User: The target is a DUF3055 domain-containing protein from Marininema.

Target sequence: MALDYLLDETEKPVVRHVCLAAKANRYDFSLIYTHKFYGGKTMVACLQSGKLLLMDTDDLITGEWVEKLGIEKDDVEIMKAFLQSALNDEVLRQEY

Starting nanobody: EVQLVESGGGLVQAGGSLRLSCVASGIDSNTPYMAWYRQPPGNERDWVATIIYDNPHYADSVKGRFTVSRDNAKNTLYLQMNSLEPEDTATYYCWDINNVIWGQGTLVTVSS

Structure prediction before any mutation:
């Protein structure tokens, strides 16, 4: 049986690449700001862990991102601050 | 090093109430970013509530029935659970997100 395409969309999203040196570790993220998928969430790709996570600022509340992105305990506060800003950047979300 | 010990679980009938406690010990154990999670039997761990400083946040499934709070003098995080339903049956875990440390869990069983 051949593949059935249930949805086939193309977009040119804003992608932000950051390389962060924190106290305990280095974090290389690619943040993909899409409006076509993910219900307005940002896709956060971490090169070190090889993990992809869909996030908005509500997901920072649960704390799950700490384990899923492999954040070292000494880096949690500074990484939370970075993500709070990056996920709440209205200009990047609206540049579509 | 931070250690978390949960208590207060048990068997309760639907409609009942329980209060869970999570006692934190160790250096820097009074951190602002703490949560309750639960794991129903045979299922994945679910977020229940988070307290960030004095600001509580709740999953939709428990909003209005559960209250998270803490007593900084006792280094204790609380979860007041009211109007319990069989779907609330789970092992409840306390999580210190700042220190990335979990408690060992306390079992709550809600019977019909």
């Amino acid at each position: 049986m051949a593949l059935d395409y249930l949805l086939d969309e193309t977009e040119k999203p804003v992608v932000r690449h950051v390389c962060l040196a924190a106290k305990a570790n280095r974090y290389d993220f690619s943040l993909i700001y899409t409006h076509k998928f993910y219900g307005g969430k940002t896709m956060v790709a971490c090169l070190q862990s090889g993990k992809l996570l869909l996030m908005d600022t509500d997901d920072l509340i649960t704390g799950e991102w700490v384990e899923k992105l492999g954040i070292e305990k000494d880096d949690v506060e500074i990484m939370k601050a970075f993500l709070q800003s990056a996920l709440n950047d209205e200009v990047l979300r609206q540049e579509y | 090093e931070v250690q978390l010990v949960e208590s207060g679980g048990g068997l309760v009938q639907a409609g009942g109430s329980l209060r869970l406690s999570c006692v934190a010990s160790g250096i820097d154990s009074n951190t602002p970013y703490m949560a309750w999670y639960r794991q129903p039997p045979g299922n994945e761990r679910d977020w229940v509530a988070t307290i960030i400083y004095d600001n509580p946040h709740y999953a939709d499934s428990v909003k209005g029935r559960f209250t998270v709070s803490r007593d900084n003098a006792k280094n204790t995080l609380y979860l007041q659970m009211n109007s319990l339903e069989p779907e609330d049956t789970a092992t409840y875990y306390c999580w210190d997100i700042n220190n990335v440390i979990w408690g060992q869990g306390t079992l709550v069983t809600v019977s019909s």

Advisor: All structures and binding outcomes here are computed predictions, not laboratory measurements.

User: Numbering each chain sequentially, round one is I52D in the nanobody's CDR2, where Ile52 has no steady target contact. What happens?

Advisor: The mutation is predicted to improve binding. Asp52 forms a salt bridge with target Lys80, probably giving an idle position a useful charge partner. This design becomes the reference for the next mutations.

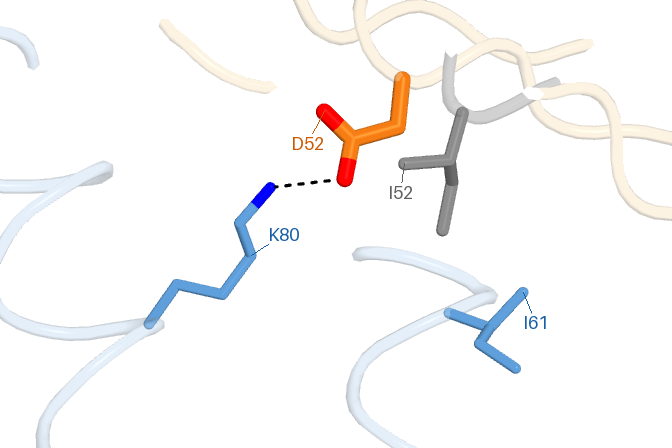
I52D beside target Ile61 and Lys80, with the old side chain gray, the new one orange and target residues blue. These views use one predicted model apiece and draw its polar contacts as dashes; the text counts only contacts that most of the models share.

User: Next come Y33W, D52A and N98E. Tyr33, in CDR1, hydrogen-bonds to the target's Leu60 backbone and rests against its Val76 and Lys80. Asp52 holds the salt bridge, and Asn98, in CDR3, grazes target Lys73, Val76 and Glu77.

Advisor: Predicted binding is weaker, so the reference stays. Trp33 contacts target Leu60, Ile61 and Lys80 without the hydrogen bond, and Ala52 loses the bridge. Glu98 pairs with Lys80 instead but lies near the target's like-charged Glu77. Any of these could contribute.

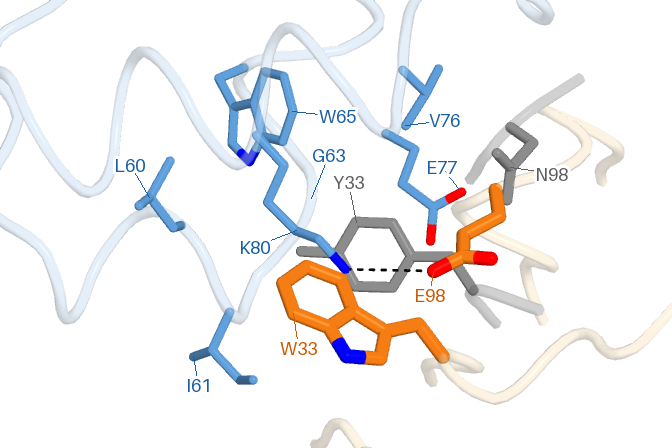
Y33W and N98E with target Leu60, Ile61, Glu77, Lys80 and neighbors.

User: What about I97Y in CDR3? Ile97 packs against target Gly63 and Val66.

Advisor: It is predicted to impair binding severely and is dropped. No reliable bound arrangement emerges, perhaps because the ring is too bulky for a spot that suits a compact hydrophobic group.

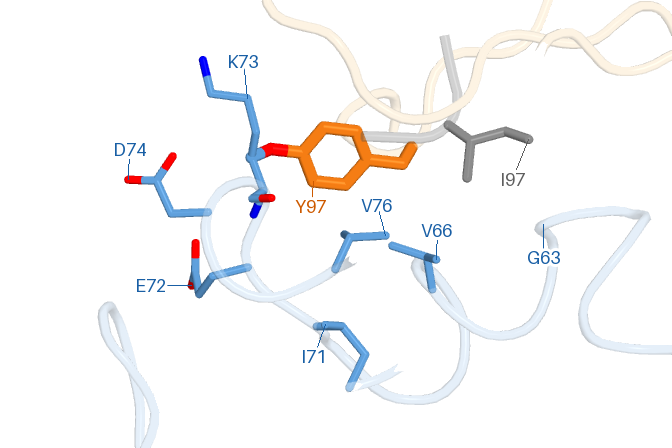
I97Y among target residues including Gly63 and Val66.

User: Now T31S, Y33F and N55T. Thr31 in CDR1 and Asn55 in CDR2 lack steady contacts, while Tyr33 still meets target Leu60, Val76 and Lys80.

Advisor: The predicted effect is positive, and all three enter the reference. Phe33 lies against target Gly63, Trp65 and Lys80, while Ser31 and Thr55 still make no lasting contact. The tyrosine's hydrogen bond seems dispensable, though no single mutation can take the credit.

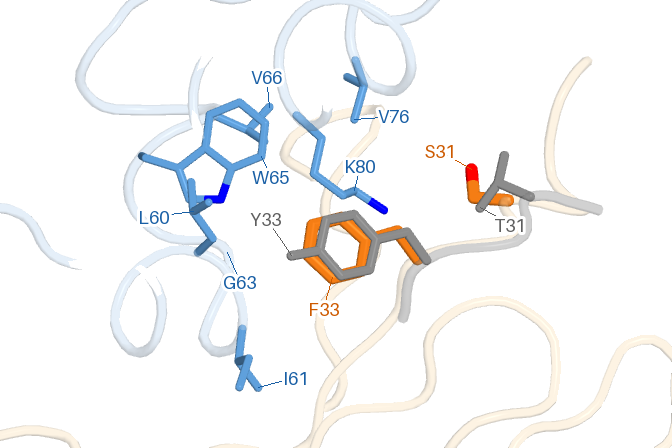
Y33F and T31S with target Leu60, Gly63, Trp65, Lys80 and neighbors.

User: Thr50, in CDR2, packs against target Ile61 and hydrogen-bonds to its backbone. How does T50F fare?

Advisor: Predicted binding is far weaker, with no dependable complex, and Thr50 stays. Phenylalanine lacks a hydroxyl and probably crowds a close fit.

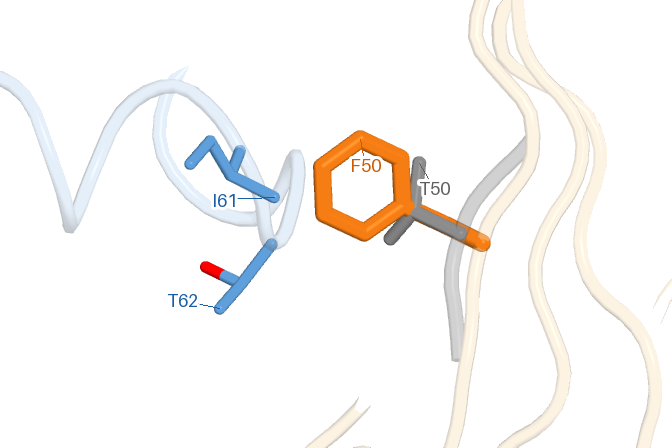
T50F overlaid on the reference pose, beside target Ile61 and Thr62.

User: And P32D in CDR1, where Pro32 only brushes target Glu77?

Advisor: Predicted binding is about the same, so it is not adopted. Asp32 has no steady contact, which may explain the tolerance. Elsewhere, binder Asn98 gains a hydrogen bond to target Glu77, while binder Asp28 loses a salt bridge to target Lys73.

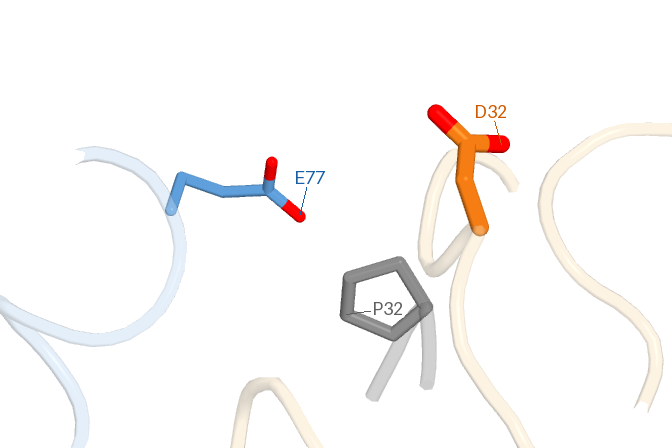
P32D beside target Glu77.

User: Asn99, in CDR3, makes slight contact with target Lys73. What does N99F do?

Advisor: It is expected to hurt badly and is set aside. The nanobody has no convincing placement. So slight a contact doesn't explain this, though the loop's shape may depend on the residue.

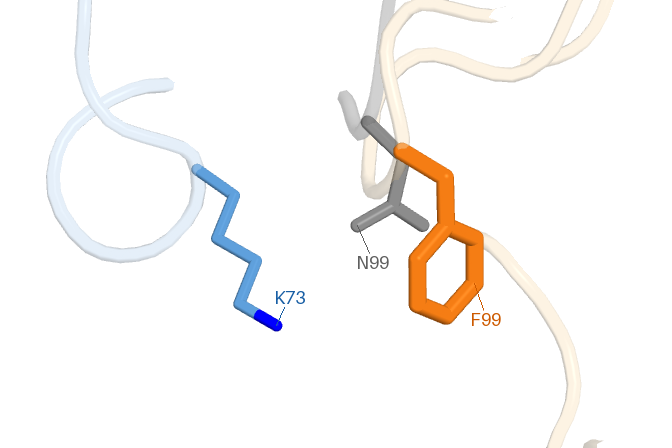
N99F overlaid on the reference pose, beside target Lys73.

User: What about T50Y, replacing the threonine that bonds to target Ile61?

Advisor: It is predicted to weaken binding greatly, leaving no trustworthy pose, and is discarded. Tyrosine has a hydroxyl, but at the end of a large ring it probably cannot stand in for threonine's.

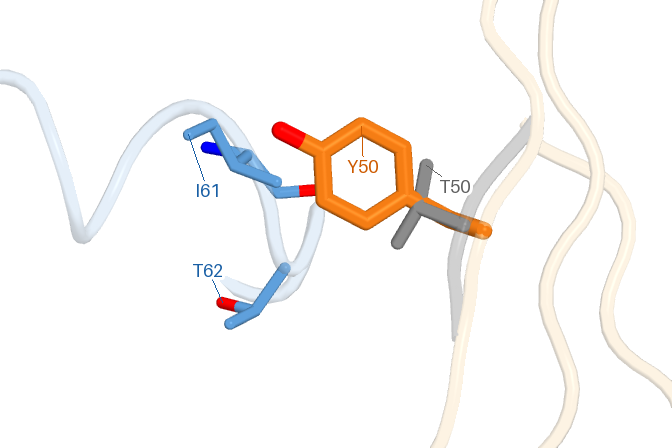
T50Y overlaid on the reference pose, beside target Ile61 and Thr62.

User: Next is V100T in CDR3. Val100 leans on target Glu67.

Advisor: The predicted effect is neutral, and the reference keeps valine. Thr100 makes the same contact, and binder Trp95 also reaches that glutamate. Similar branched shapes probably make the two residues interchangeable here.

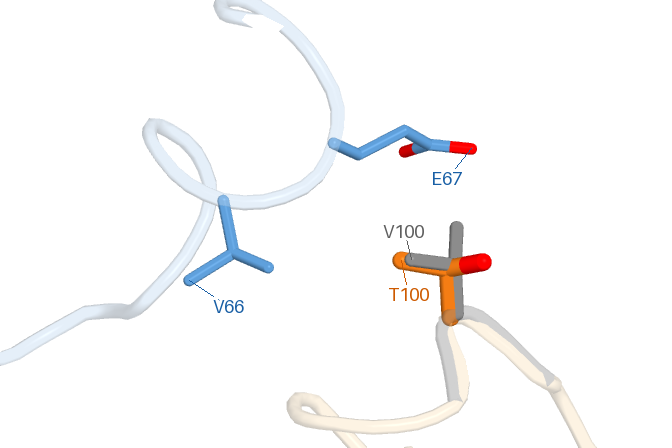
V100T with target Val66 and Glu67.

User: Trp95, in CDR3, covers target Gly63 and Glu64. What happens with W95F?

Advisor: The predicted effect is strongly negative, so Trp95 remains. The complex cannot be placed with confidence. Glycine leaves the target's backbone exposed, and tryptophan's broad face may cover it better than a smaller ring.

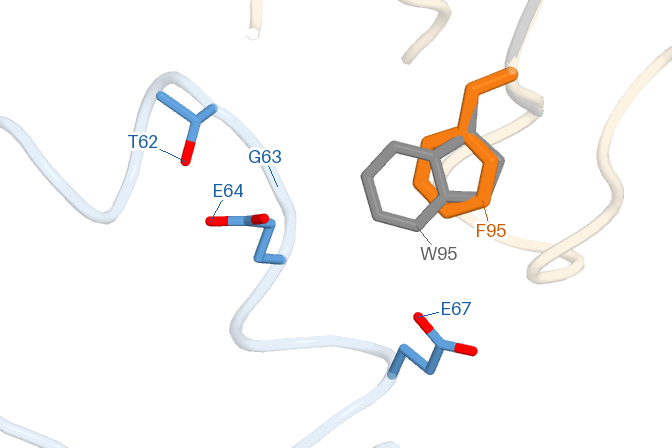
W95F overlaid on the reference pose, with target Thr62, Gly63, Glu64 and Glu67.

User: Now P32F, T50V and Y53P together. Pro32 and CDR2's Tyr53 both skim target Glu77, and Thr50 bonds to target Ile61.

Advisor: Predicted binding is much weaker, and none is kept. No credible pose emerges. Valine has threonine's shape without its hydroxyl, and moving prolines could reshape both loops, but the causes cannot be separated.

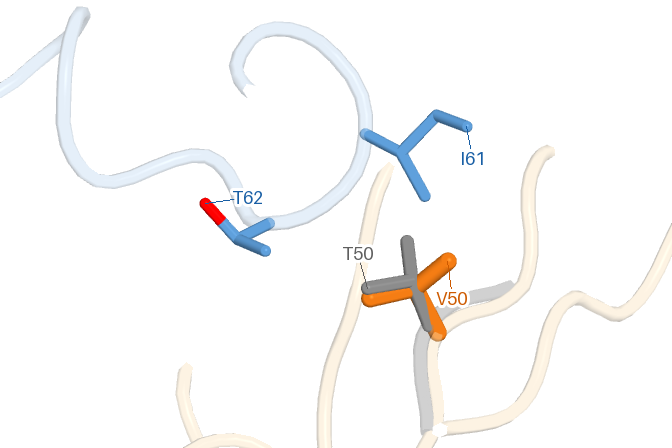
T50V overlaid on the reference pose, beside target Ile61 and Thr62.

User: What about Y53K alone, at that light contact with target Glu77?

Advisor: It is predicted to impair binding sharply and is dropped. Although lysine could pair with glutamate, no reliable complex forms. The contacts don't explain why; the tyrosine may support its own loop.

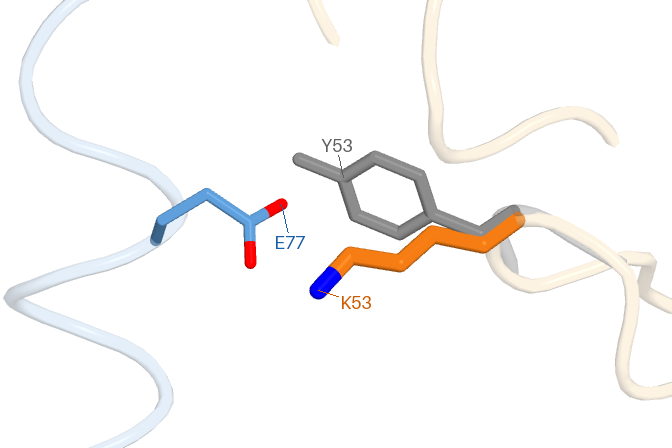
Y53K overlaid on the reference pose, beside target Glu77.

User: Asp28, in CDR1, forms a salt bridge with target Lys73. How does D28Q do?

Advisor: Predicted binding is essentially unchanged, and the reference stands. Gln28 has no steady contact, while binder Asn98 gains a hydrogen bond to target Glu77. The bridge may be worth little, or its loss may be offset.

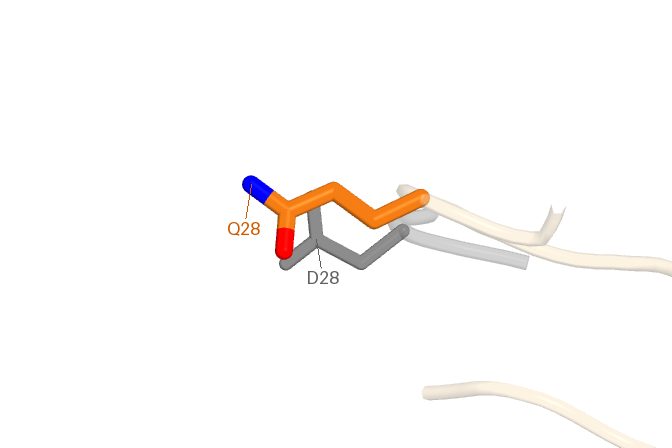
D28Q, with the old binder overlaid on the new pose.

User: And P32R, replacing the proline at the fringe of target Glu77?

Advisor: It is predicted to strengthen binding and joins the reference. Arg32 itself has no steady contact. Binder Phe33 now meets target Val76 instead of Gly63, Trp95 reaches target Glu67, and Asn98 hydrogen-bonds to target Glu77. Those last two gains also appear in neutral rounds, so they are an incomplete explanation. Long-range attraction to Glu77 may help, although Asp32 shows no matching penalty.

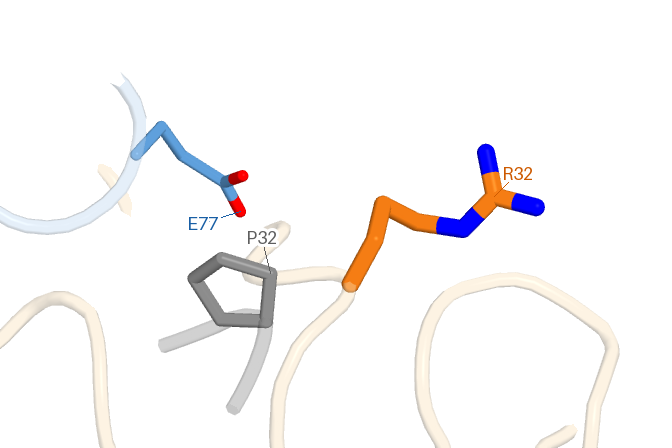
P32R beside target Glu77.

User: Next is D52E. Asp52 still pairs with target Lys80.

Advisor: It is expected to hurt, so aspartate stays. Glu52 keeps the salt bridge, but packing is lost between binder Phe33, Asn98 and Trp102 and target Val76, Glu77 and Glu67, respectively. The longer side chain may nudge the partners out of register.

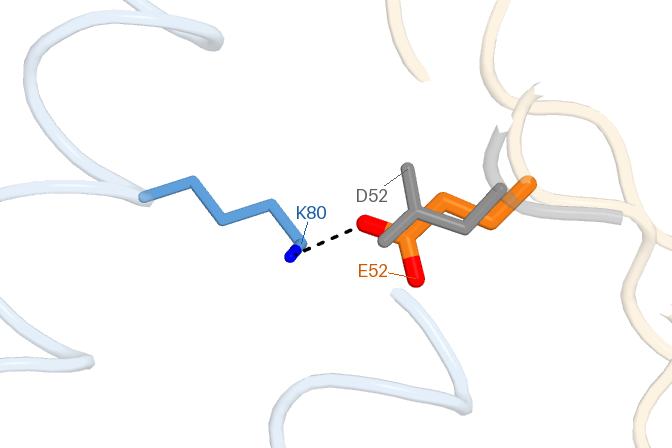
D52E beside target Lys80.

User: What about N30P, N98E and N99R? Asn30, in CDR1, has no steady contact, Asn98 packs against and hydrogen-bonds to target Glu77, and Asn99 grazes target Lys73.

Advisor: Predicted binding is far weaker, and all three are discarded. Pro30 makes no lasting contact, Glu98 merely skims target Lys73 and Val76, and Arg99 only brushes that lysine. Binder Phe33 also loses Val76. Trading a hydrogen bond for possible repulsion from Glu77 is a plausible cause, but neither round containing N98E isolates it.

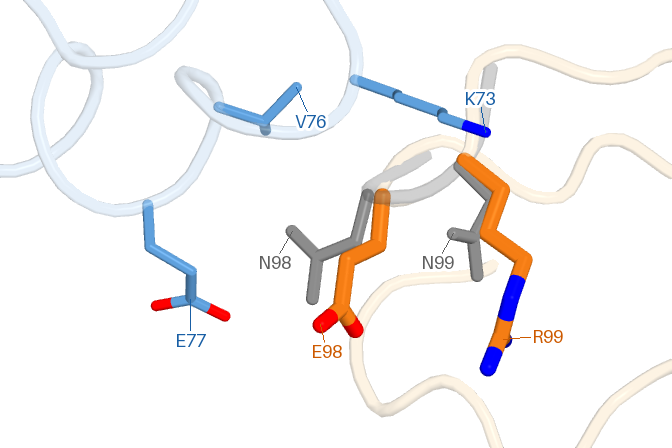
N98E and N99R with target Lys73, Val76 and Glu77.

User: How does T50S fare, at the hydrogen bond and packing contact with target Ile61?

Advisor: The predicted effect is strongly negative, with no dependable pose, so Thr50 remains. Serine keeps the hydroxyl but lacks the methyl. Alongside the aromatic variants, this suggests the site needs both threonine's polar group and its exact shape.

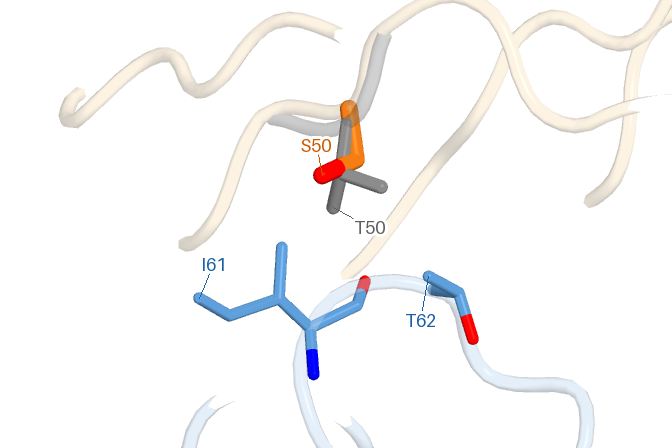
T50S overlaid on the reference pose, beside target Ile61 and Thr62.

User: And I97R, where isoleucine rests on target Gly63 and Val66?

Advisor: It is predicted to weaken binding drastically and is not kept. As with tyrosine, there is no convincing complex. Both replacements are longer and more polar, which probably suits this small hydrophobic patch poorly.

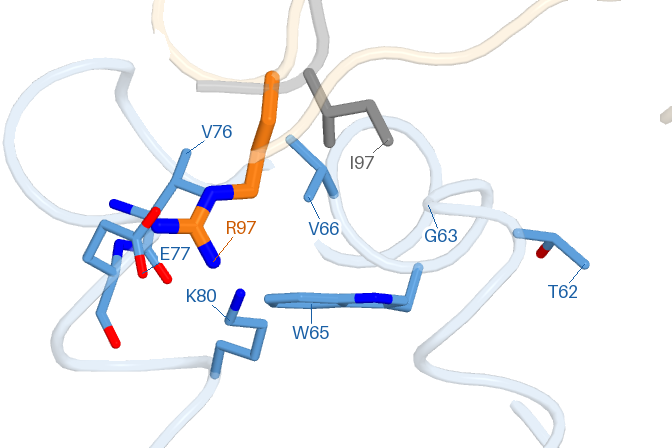
I97R overlaid on the reference pose, with target Gly63, Val66 and neighbors.

User: Now A35R, T50G and D52E. Ala35, in CDR1, lightly contacts target Thr62, Thr50 bonds to target Ile61, and Asp52 bridges to target Lys80.

Advisor: Together they are predicted to impair binding severely, and the reference holds. No reliable pose emerges. Arginine may crowd Thr62, glycine removes the threonine side chain, and D52E is already unfavorable alone, so the blame cannot be divided.

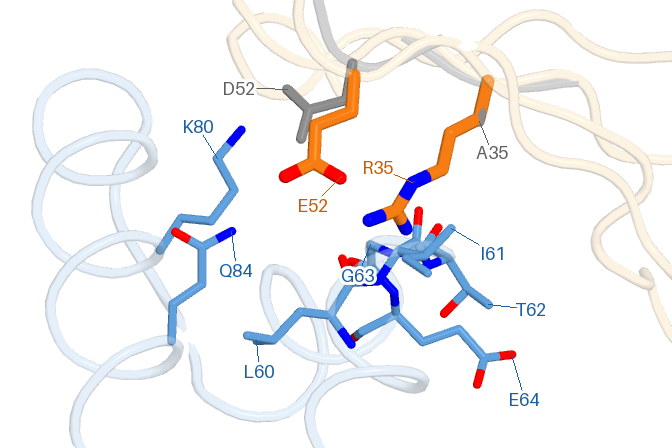
D52E and A35R overlaid on the reference pose, with target Thr62, Lys80 and neighbors.

User: Which design is best overall?

Advisor: The one carrying T31S, P32R, Y33F, I52D and N55T. Its predicted binding is much stronger than the starting nanobody's, and its interface is modelled with confidence.

Final nanobody: EVQLVESGGGLVQAGGSLRLSCVASGIDSNSRFMAWYRQPPGNERDWVATIDYDTPHYADSVKGRFTVSRDNAKNTLYLQMNSLEPEDTATYYCWDINNVIWGQGTLVTVSS

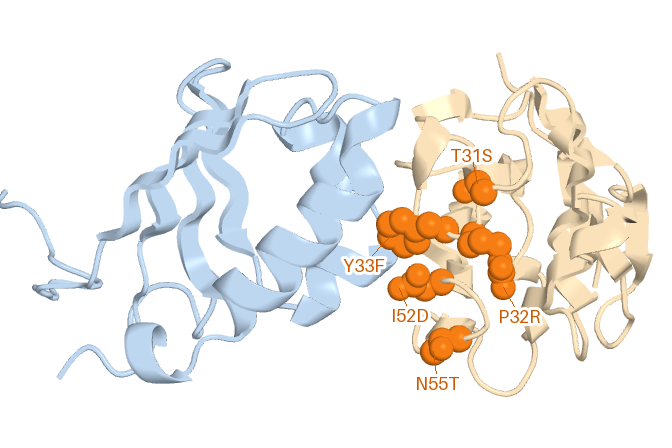
The final complex, with the target pale blue, the binder pale orange and side chains that differ from the start as orange spheres.

User: What does this target want from a binder?

Advisor: The predictions favor a close fit along the target's helical residues from Ile61 to Lys80. Target Ile61 and Thr62 are held by binder Thr50, with Tyr37, Trp47 and His57 contributing but never varied. Around target Gly63, they favor broad Trp95 and compact, hydrophobic Ile97.

Target Lys80 suits a short acid, Asp52, with aromatic Phe33 against it and Val76. Target Glu77 takes a hydrogen bond from neutral Asn98, and target Glu67 takes one from framework Trp102. Arginine is favored at binder position 32 despite making no steady contact, while positions 28 and 100 tolerate conservative changes.

The predictions argue against replacing the binder's Thr50, shrinking Trp95, putting long or polar groups at 97, lengthening Asp52 and, less certainly, placing an acid at 98. Its Tyr53 and Asn99 are also best retained, since even residues that scarcely contact the target can matter to predicted binding.